Engineer: The target is a rhodanese domain-containing protein from Syntrophotalea: MLLFVLLLGLSTSCNATGYLNQPLTNALVGSGITIVDIRTEGEWRETGVVPGSLLMTFFRLDRSYDLEGFVAELSKHVENGDDVALLCRRGNRSAKLAALLSKRGFTSITNITGGISLAEGNAVQLVAYPSVP

The starting nanobody, numbered sequentially along its chain, is: EVQLVESGGGTVQPGGSLRLSCEVSGTTFIIFGMGWDRQAPGKQRELVATISDTGETYYADSVKGRFAISRDKDKNTVYLEMNNLKPEDTAVYYCDVILDGSSDPDWGDSWGQGTQVTVSS

Structure prediction before any mutation:
């Protein structure tokens, strides 16, 4: 009866080898999760950025990426067990990185499905890049 | 279905110029990047140039200063202006796009049939 409800409440989401999927919402932004915006600088200038997000380009114009360098830089800001959400334009670049990071010991990765393109529809405010001090 | 139509290839003498174009159609996805690869007979395919949807560019060292990539956002068209052409530029040139809705994590999601560039020695 009531114990059955508690068992449903104990179901955990994706674990060590996977990642979670959530859209960009004010609830996500306000949760204290570290948001990493992996788009290019040109994209940041075009749209603005989510306030407080880490701005760390992953996919380069020469069609390469440096996973080891990205992990090293990310590790300056978070521990492997910390909650991290990855943000790109529409969720595709960030989904690839989420899979790669989950294989590297990051146990609480969220891919932001729909990317930053959902900001306006979900009333998530963006700030200009570069921001004025 | 994505369609890529390359054009503008041909035969020129060393030092000549050509302008390639590629029109992309058949997709509702946002085009994240566009570019050109080339493949000479018996050689591996190599990246020549790319341009992002925000206008940022990349060039292979072998073409820097001689080639210029540009795009027309309104027509989903990418151009490659090739100047001071050399015999080693002889290859089939392929247009390439990266779609921001693609599930393929590797670049080069779609390639056209290519256009032949021949620089006679």
């Amino acid at each position: 009866m009531l114990l059955f409800v508690l068992l449903l409440g104990l179901s955990t989401s994706c674990n060590a080898t996977g990642y979670l999927n959530q859209p960009l919402t004010n609830a996500l932004v306000g949760s204290g999760i570290t948001i990493v915006d992996i788009r290019t600088e040109g994209e940041w200038r075009e749209t603005g950025v989510v306030p407080g997000s880490l701005l760390m380009t992953f996919f380069r114009l020469d069609r390469s990426y440096d996973l080891e360098g990205f992990v090293a830089e990310l590790s300056k800001h978070v521990e492997n067990g910390d909650d991290v959400a990855l943000l790109c334009r529409r969720g595709n670049r960030s989904a690839k990185l989420a899979a790669l990071l989950s294989k590297r010991g990051f146990t609480s990765i969220t891919n932001i499905t729909g990317g930053i393109s959902l900001a306006e529809g979900n009333a998530v405010q963006l700030v200009a890049y570069p921001s004025v001090p | 279905e994505v369609q890529l139509v390359e054009s503008g290839g041909g035969t020129v003498q060393p030092g000549g110029s050509l302008r390639l174009s590629c029109e992309v159609s058949g997709t509702t996805f946002i085009i994240f990047g566009m570019g050109w690869d080339r493949q000479a007979p018996g050689k591996q395919r190599e990246l020549v140039a790319t341009i992002s949807d925000t206008g940022e560019t990349y060039y292979a060292d072998s073409v820097k200063g001689r080639f210029a990539i540009s795009r027309d956002k309104d027509k989903n068209t990418v151009y490659l202006e090739m100047n001071n052409l050399k015999p080693e530029d002889t290859a089939v040139y392929y247009c390439d796009v990266i779609l921001d809705g693609s599930s393929d994590p590797d670049w080069g999601d779609s390639w056209g049939q290519g256009t032949q560039v021949t620089v006679s020695s």

Analyst: Every structure and binding outcome here is a computed prediction, not a measurement.

Engineer: What does changing the binder's isoleucine 30 to proline, in CDR1, do?

Analyst: It is predicted to be harmless. Both side chains rest against the target's Arg90, so either nonpolar shape seems adequate. The starting sequence remains the working design.

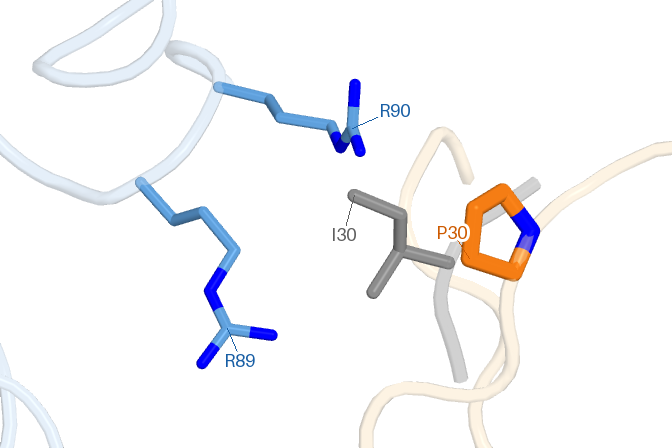
Isoleucine 30 to proline near target Arg89 and Arg90, with the old side chain gray, the new one orange and target residues blue. Dashes in these pictures mark polar contacts in a single prediction; the text counts only contacts that most of the models share.

Engineer: And isoleucine 30 to arginine?

Analyst: That is predicted to weaken binding, and the model cannot place the binder reliably. A positive charge replaces a nonpolar contact with the target's Arg90, so repulsion is a plausible cause.

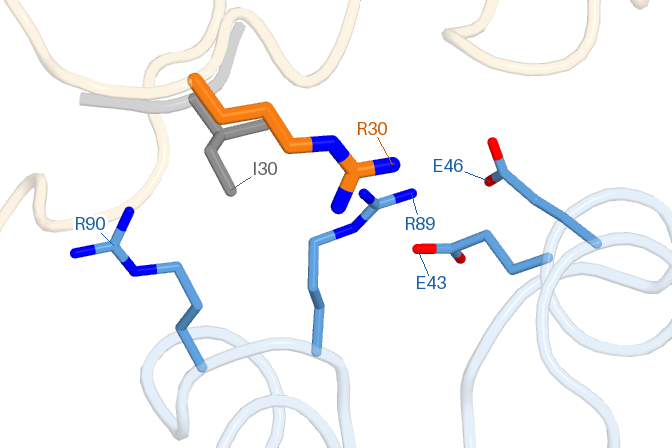
Isoleucine 30 to arginine, overlaid on the earlier pose near target Glu43, Glu46, Arg89 and Arg90.

Engineer: What about tyrosine 58 to histidine, aspartate 96 to tryptophan and aspartate 100 to tyrosine?

Analyst: This variant is less likely to bind, by the model, and its pose is uncertain. Binder Tyr58 lay against target Leu61 and Asp62, while Asp96 and Asp100 formed salt bridges with target Arg63 and Arg89. Removing both acids could be costly, but no replacement is isolated.

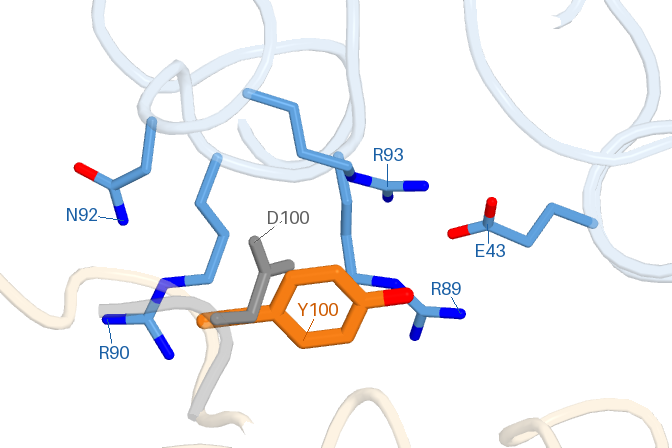
Aspartate 100 to tyrosine, overlaid on the earlier pose near target Arg89, Arg90 and Arg93.

Engineer: How about glycine 35 to tyrosine, proline 105 to glutamine and tryptophan 107 to glutamate?

Analyst: Together they are predicted to be harmful, leaving no dependable pose. Binder Pro105 leaned on target Lys96, and Gly35 and Trp107 only grazed target Arg63. Tyrosine may crowd the space that glycine left, though the effects cannot be separated.

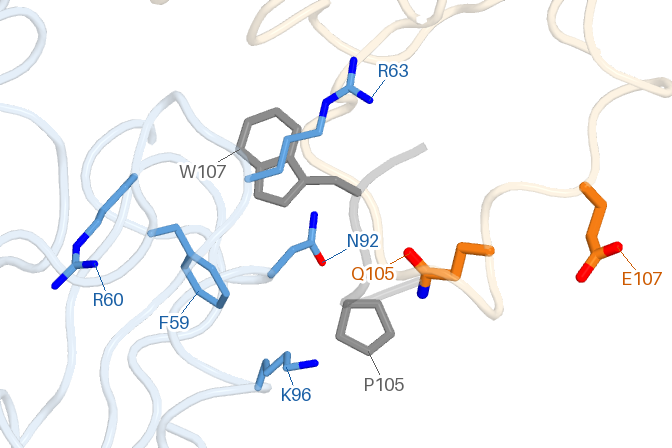
Proline 105 to glutamine and tryptophan 107 to glutamate, overlaid on the earlier pose near target Phe59, Arg63 and Lys96.

Engineer: Suppose we change isoleucine 30 to valine, phenylalanine 32 to leucine and proline 105 to alanine.

Analyst: Predicted binding weakens, and the placement becomes doubtful. The original residues touched target Arg90, Glu43 with Arg93, and Lys96, respectively. Every replacement is smaller, so they may collectively cover too little surface.

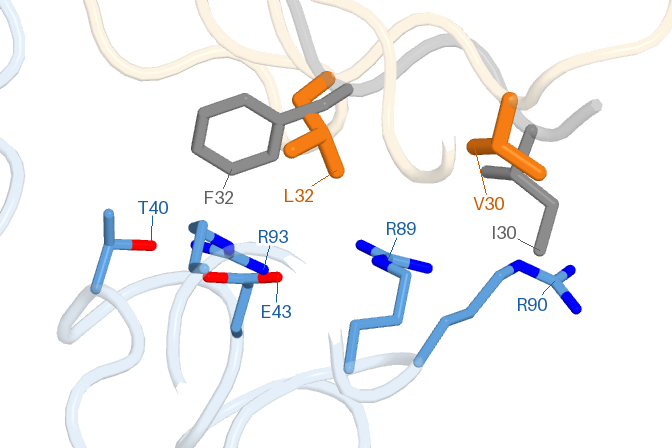
Phenylalanine 32 to leucine and isoleucine 30 to valine near target Glu43, Arg90 and Arg93.

Engineer: What happens with threonine 54 to alanine, in CDR2?

Analyst: The binder is less likely to bind, by the model, with no settled pose. Thr54 fitted against the target's helical Gly42, Glu43 and Glu46. Alanine lacks its hydroxyl and branching, which probably help fill that spot.

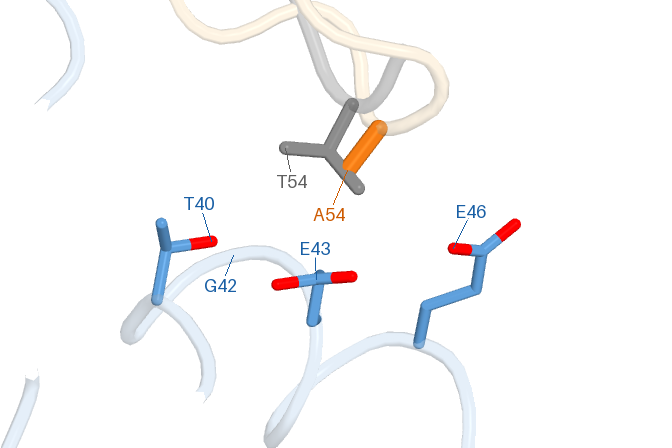
Threonine 54 to alanine near target Gly42, Glu43 and Glu46.

Engineer: And tyrosine 58 to alanine, also in CDR2?

Analyst: It is predicted to be harmful, and the docking is unreliable. The ring covered Leu61 and Asp62 on a target loop, an area that a methyl group presumably cannot span.

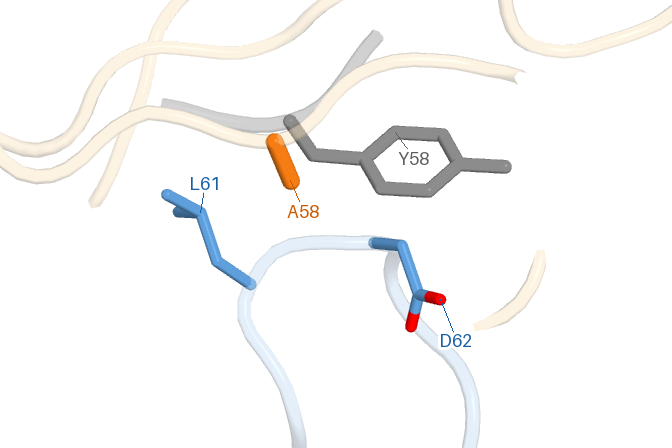
Tyrosine 58 to alanine near target Leu61 and Asp62.

Engineer: What of tyrosine 58 to asparagine, aspartate 96 to serine and aspartate 100 to glutamate?

Analyst: The combination is predicted to weaken binding and yields no trustworthy pose. It removes the ring beside target Leu61 and the charge paired with Arg63, while lengthening the acid that met Arg89. Any of these could be responsible.

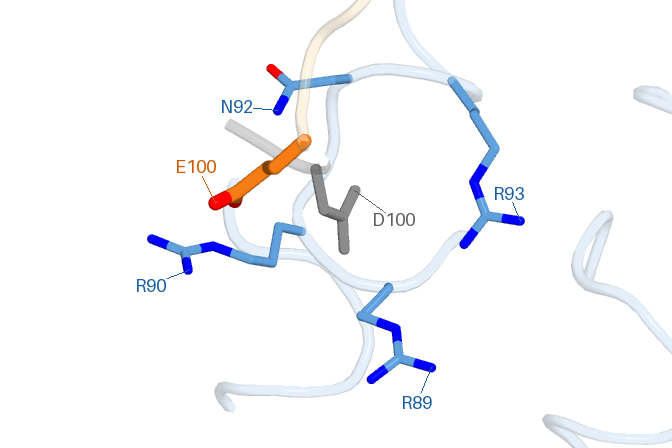
Aspartate 100 to glutamate, overlaid on the earlier pose near target Arg89, Arg90 and Arg93.

Engineer: How do threonine 50 to isoleucine, aspartate 53 to asparagine and serine 102 to glutamate fare?

Analyst: They make the binder less likely to bind, by the model, and its position is unclear. Thr50 hydrogen-bonded to the backbone of target Leu61, Asp53 paired with target Arg89, and Ser102 brushed target Asn92. Losing the hydroxyl and the salt bridge may outweigh any relief from removing an acid near target Glu46.

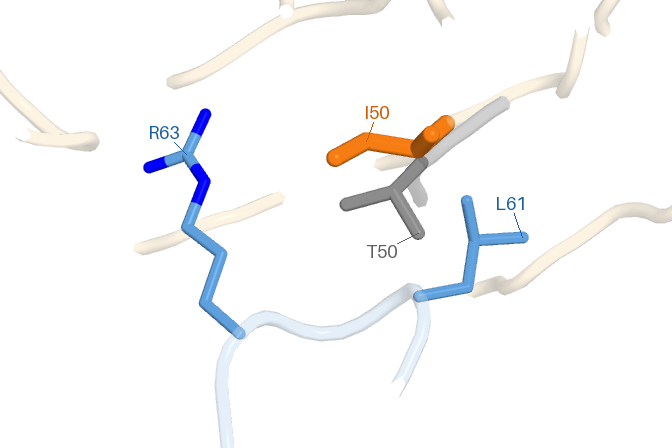
Threonine 50 to isoleucine near target Leu61 and Arg63.

Engineer: What about isoleucine 30 to proline, aspartate 100 to glutamate and aspartate 104 to glycine?

Analyst: This set is predicted to strengthen binding and becomes the working design. Pro30 keeps the contact with target Arg90. Glu100 forms a salt bridge with Arg93 on a target helix, whereas Asp100 lay against Arg89 and Arg90. Asp104 had no stable partner, and Gly104 skims target Asn92 and Arg93. Binder Trp107 gains contact with target Phe59, while Pro105 loses its packing on Lys96.

Proline alone made no difference, so a longer acid and a more flexible CDR3 may explain the gain, though neither is tested alone.

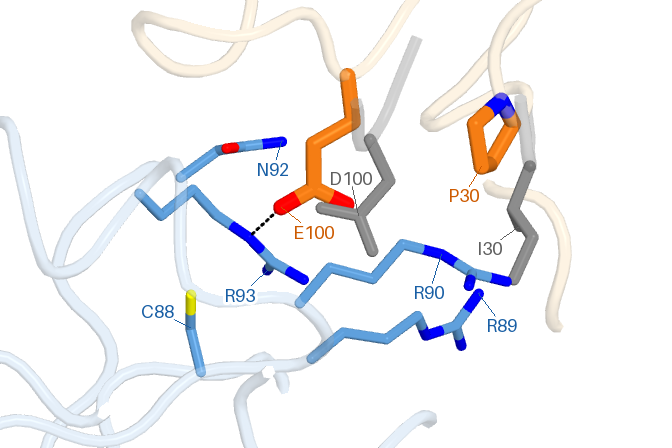
Aspartate 100 to glutamate and isoleucine 30 to proline near target Arg89, Arg90 and Arg93.

Engineer: From there, what about proline 30 to glutamate, threonine 57 to isoleucine and tryptophan 107 to glutamine?

Analyst: Predicted binding weakens sharply, and no convincing pose emerges. Pro30 sat against target Arg90, Trp107 against Phe59 and Arg63, and Thr57 just reached Leu61. Two nonpolar contacts give way to polar side chains, but the loss cannot be assigned to one replacement.

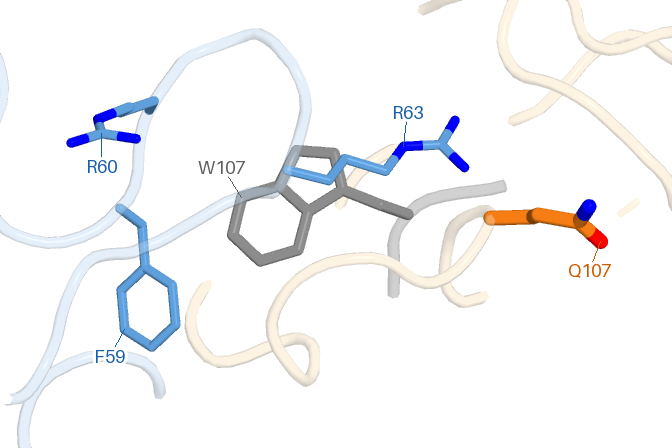
Tryptophan 107 to glutamine near target Phe59, Arg60 and Arg63.

Engineer: And proline 30 to tyrosine, aspartate 53 to glutamine and glycine 104 to leucine?

Analyst: That variant is far less likely to bind, by the model, and lacks a reliable placement. It removes the charge paired with target Arg89 and adds bulk where Pro30 met Arg90 and Gly104 approached Asn92 and Arg93. Lost attraction and crowding are both possible.

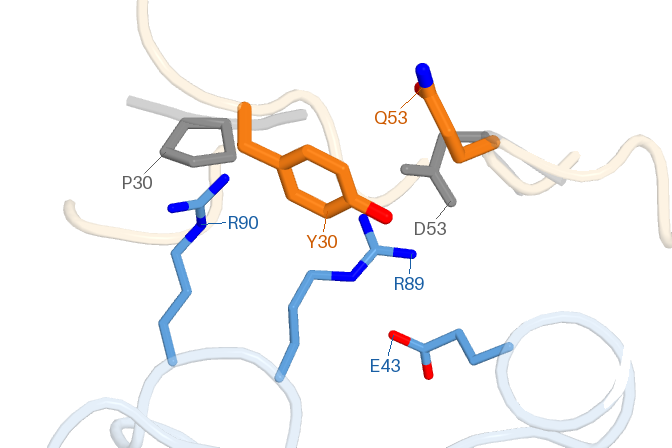
Proline 30 to tyrosine and aspartate 53 to glutamine, overlaid on the earlier pose near target Glu43, Arg89 and Arg90.

Engineer: What does tyrosine 58 to alanine do in this working design?

Analyst: It is predicted to be very harmful, again leaving the pose uncertain. The ring's contact with target Leu61 and Asp62 appears important in both backgrounds.

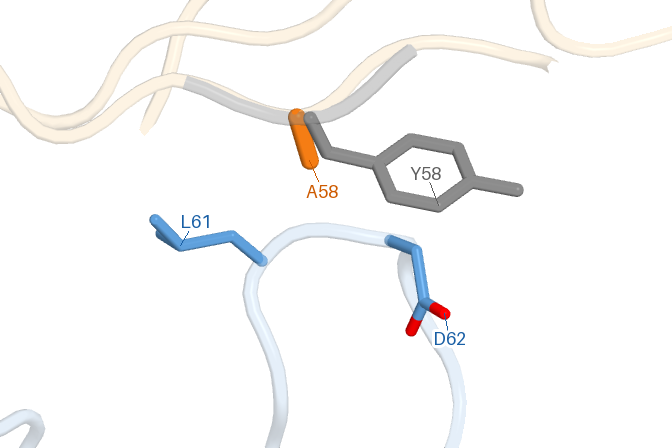
Tyrosine 58 to alanine in the working design, near target Leu61 and Asp62.

Engineer: How about glycine 33 to leucine, in CDR1?

Analyst: This replacement is predicted to strengthen binding greatly, and it joins the working design. Glycine had no lasting contact, whereas leucine nestles against target Leu61 and Arg63. Binder Phe32 also gains target Thr40 and Phe59, and binder Thr50 gains Arg63. Leucine probably fills a gap and helps seat its neighbors, since even arginine offers a hydrocarbon stem to pack against.

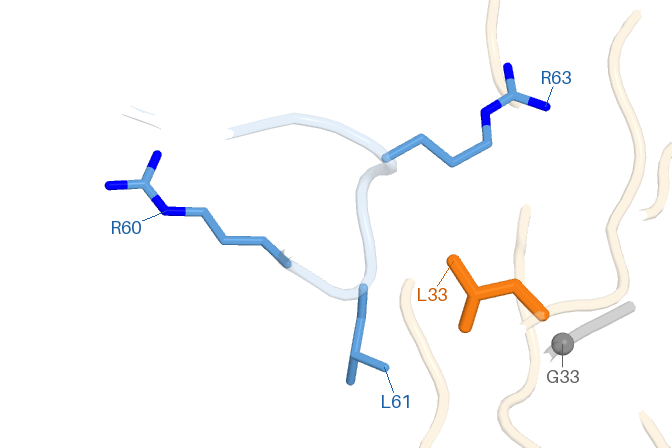
Glycine 33 to leucine near target Arg60, Leu61 and Arg63.

Engineer: And leucine 33 to aspartate?

Analyst: By the model, it is much less likely to bind. Asp33 forms a salt bridge with target Arg63, and binder Phe32 and Glu100 pick up target Arg89. However, leucine's packing disappears, Phe32 loses Thr40 and Phe59, and binder Pro30 loses Arg90. This site seems to need nonpolar bulk more than a complementary charge, so Leu33 stays.

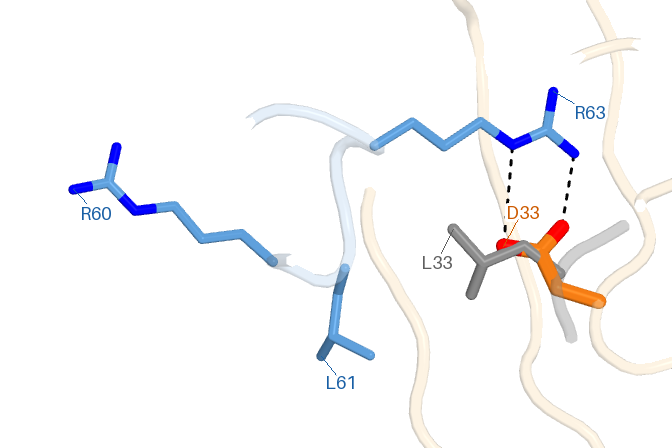
Leucine 33 to aspartate near target Arg60, Leu61 and Arg63.

Engineer: What about tryptophan 107 to glutamate, in CDR3?

Analyst: It is predicted to be harmless, with no clear gain, so the working design is unchanged. Tryptophan lay against target Arg63, which glutamate only brushes. The ring appears dispensable in this background.

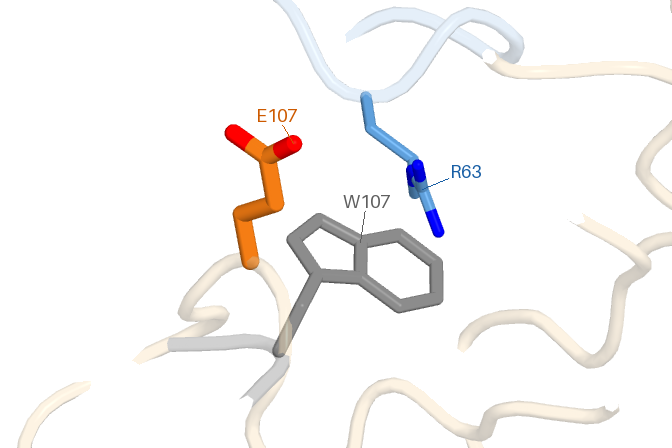
Tryptophan 107 to glutamate near target Arg63.

Engineer: And aspartate 96 to asparagine, serine 102 to proline and tryptophan 107 to arginine?

Analyst: These are predicted to be helpful, and all three are carried forward. Asn96 trades a salt bridge with target Arg63 for a hydrogen bond. Pro102 lightly meets target Asn92 and Ala95, where serine had no steady partner. Arg107 exchanges tryptophan's packing for glancing contacts with target Arg63, Ser64 and Tyr65. The backbone of binder Pro105 gains a hydrogen bond to target Lys96. Proline may steady CDR3, but the contacts do not clearly explain the gain or single out one replacement.

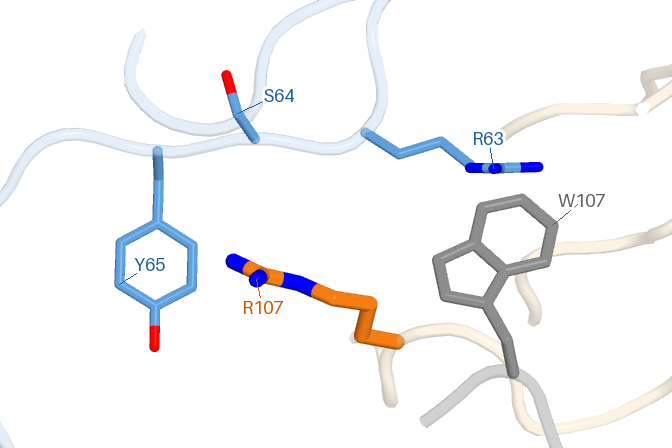
Tryptophan 107 to arginine near target Arg63, Ser64 and Tyr65, with the old binder overlaid on the new pose.

Engineer: Which design is best overall?

Analyst: That last variant, which has a confidently modelled interface and is predicted to bind far better than the start. It carries Pro30, Leu33, Asn96, Glu100, Pro102, Gly104 and Arg107: EVQLVESGGGTVQPGGSLRLSCEVSGTTFPIFLMGWDRQAPGKQRELVATISDTGETYYADSVKGRFAISRDKDKNTVYLEMNNLKPEDTAVYYCNVILEGPSGPDRGDSWGQGTQVTVSS

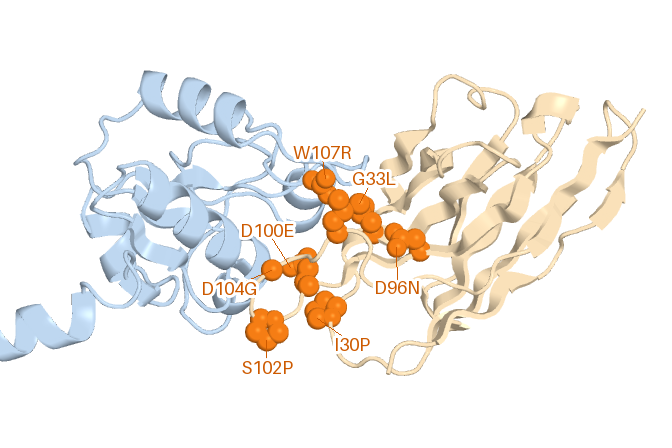
The final complex, with the target pale blue, the binder pale orange and side chains that differ from the start as orange spheres.

Engineer: What does this target want from a binder?

Analyst: The predictions favor close packing around the target loop from Phe59 to Arg63. Single replacements support a nonpolar leucine at binder position 33 and an aromatic ring at 58, along with threonine at 54 against the nearby helix. Binder Phe32, Leu47, Ile98 and Pro105 add packing, and isoleucine or proline suits position 30.

The favored design also pairs binder Asp37, Asp53 and Glu100 with target Arg63, Arg89 and Arg93. Binder Thr50, Glu56 and Asn96 supply hydrogen bonds to the target's Leu61 backbone, Thr40 and Arg63, respectively. These pairings are not tested individually, while position 107 appears tolerant.

The predictions argue against arginine at 30, against trimming 54 or 58 to alanine, and against giving up the packing at 33 for a salt bridge, even on this arginine-rich surface.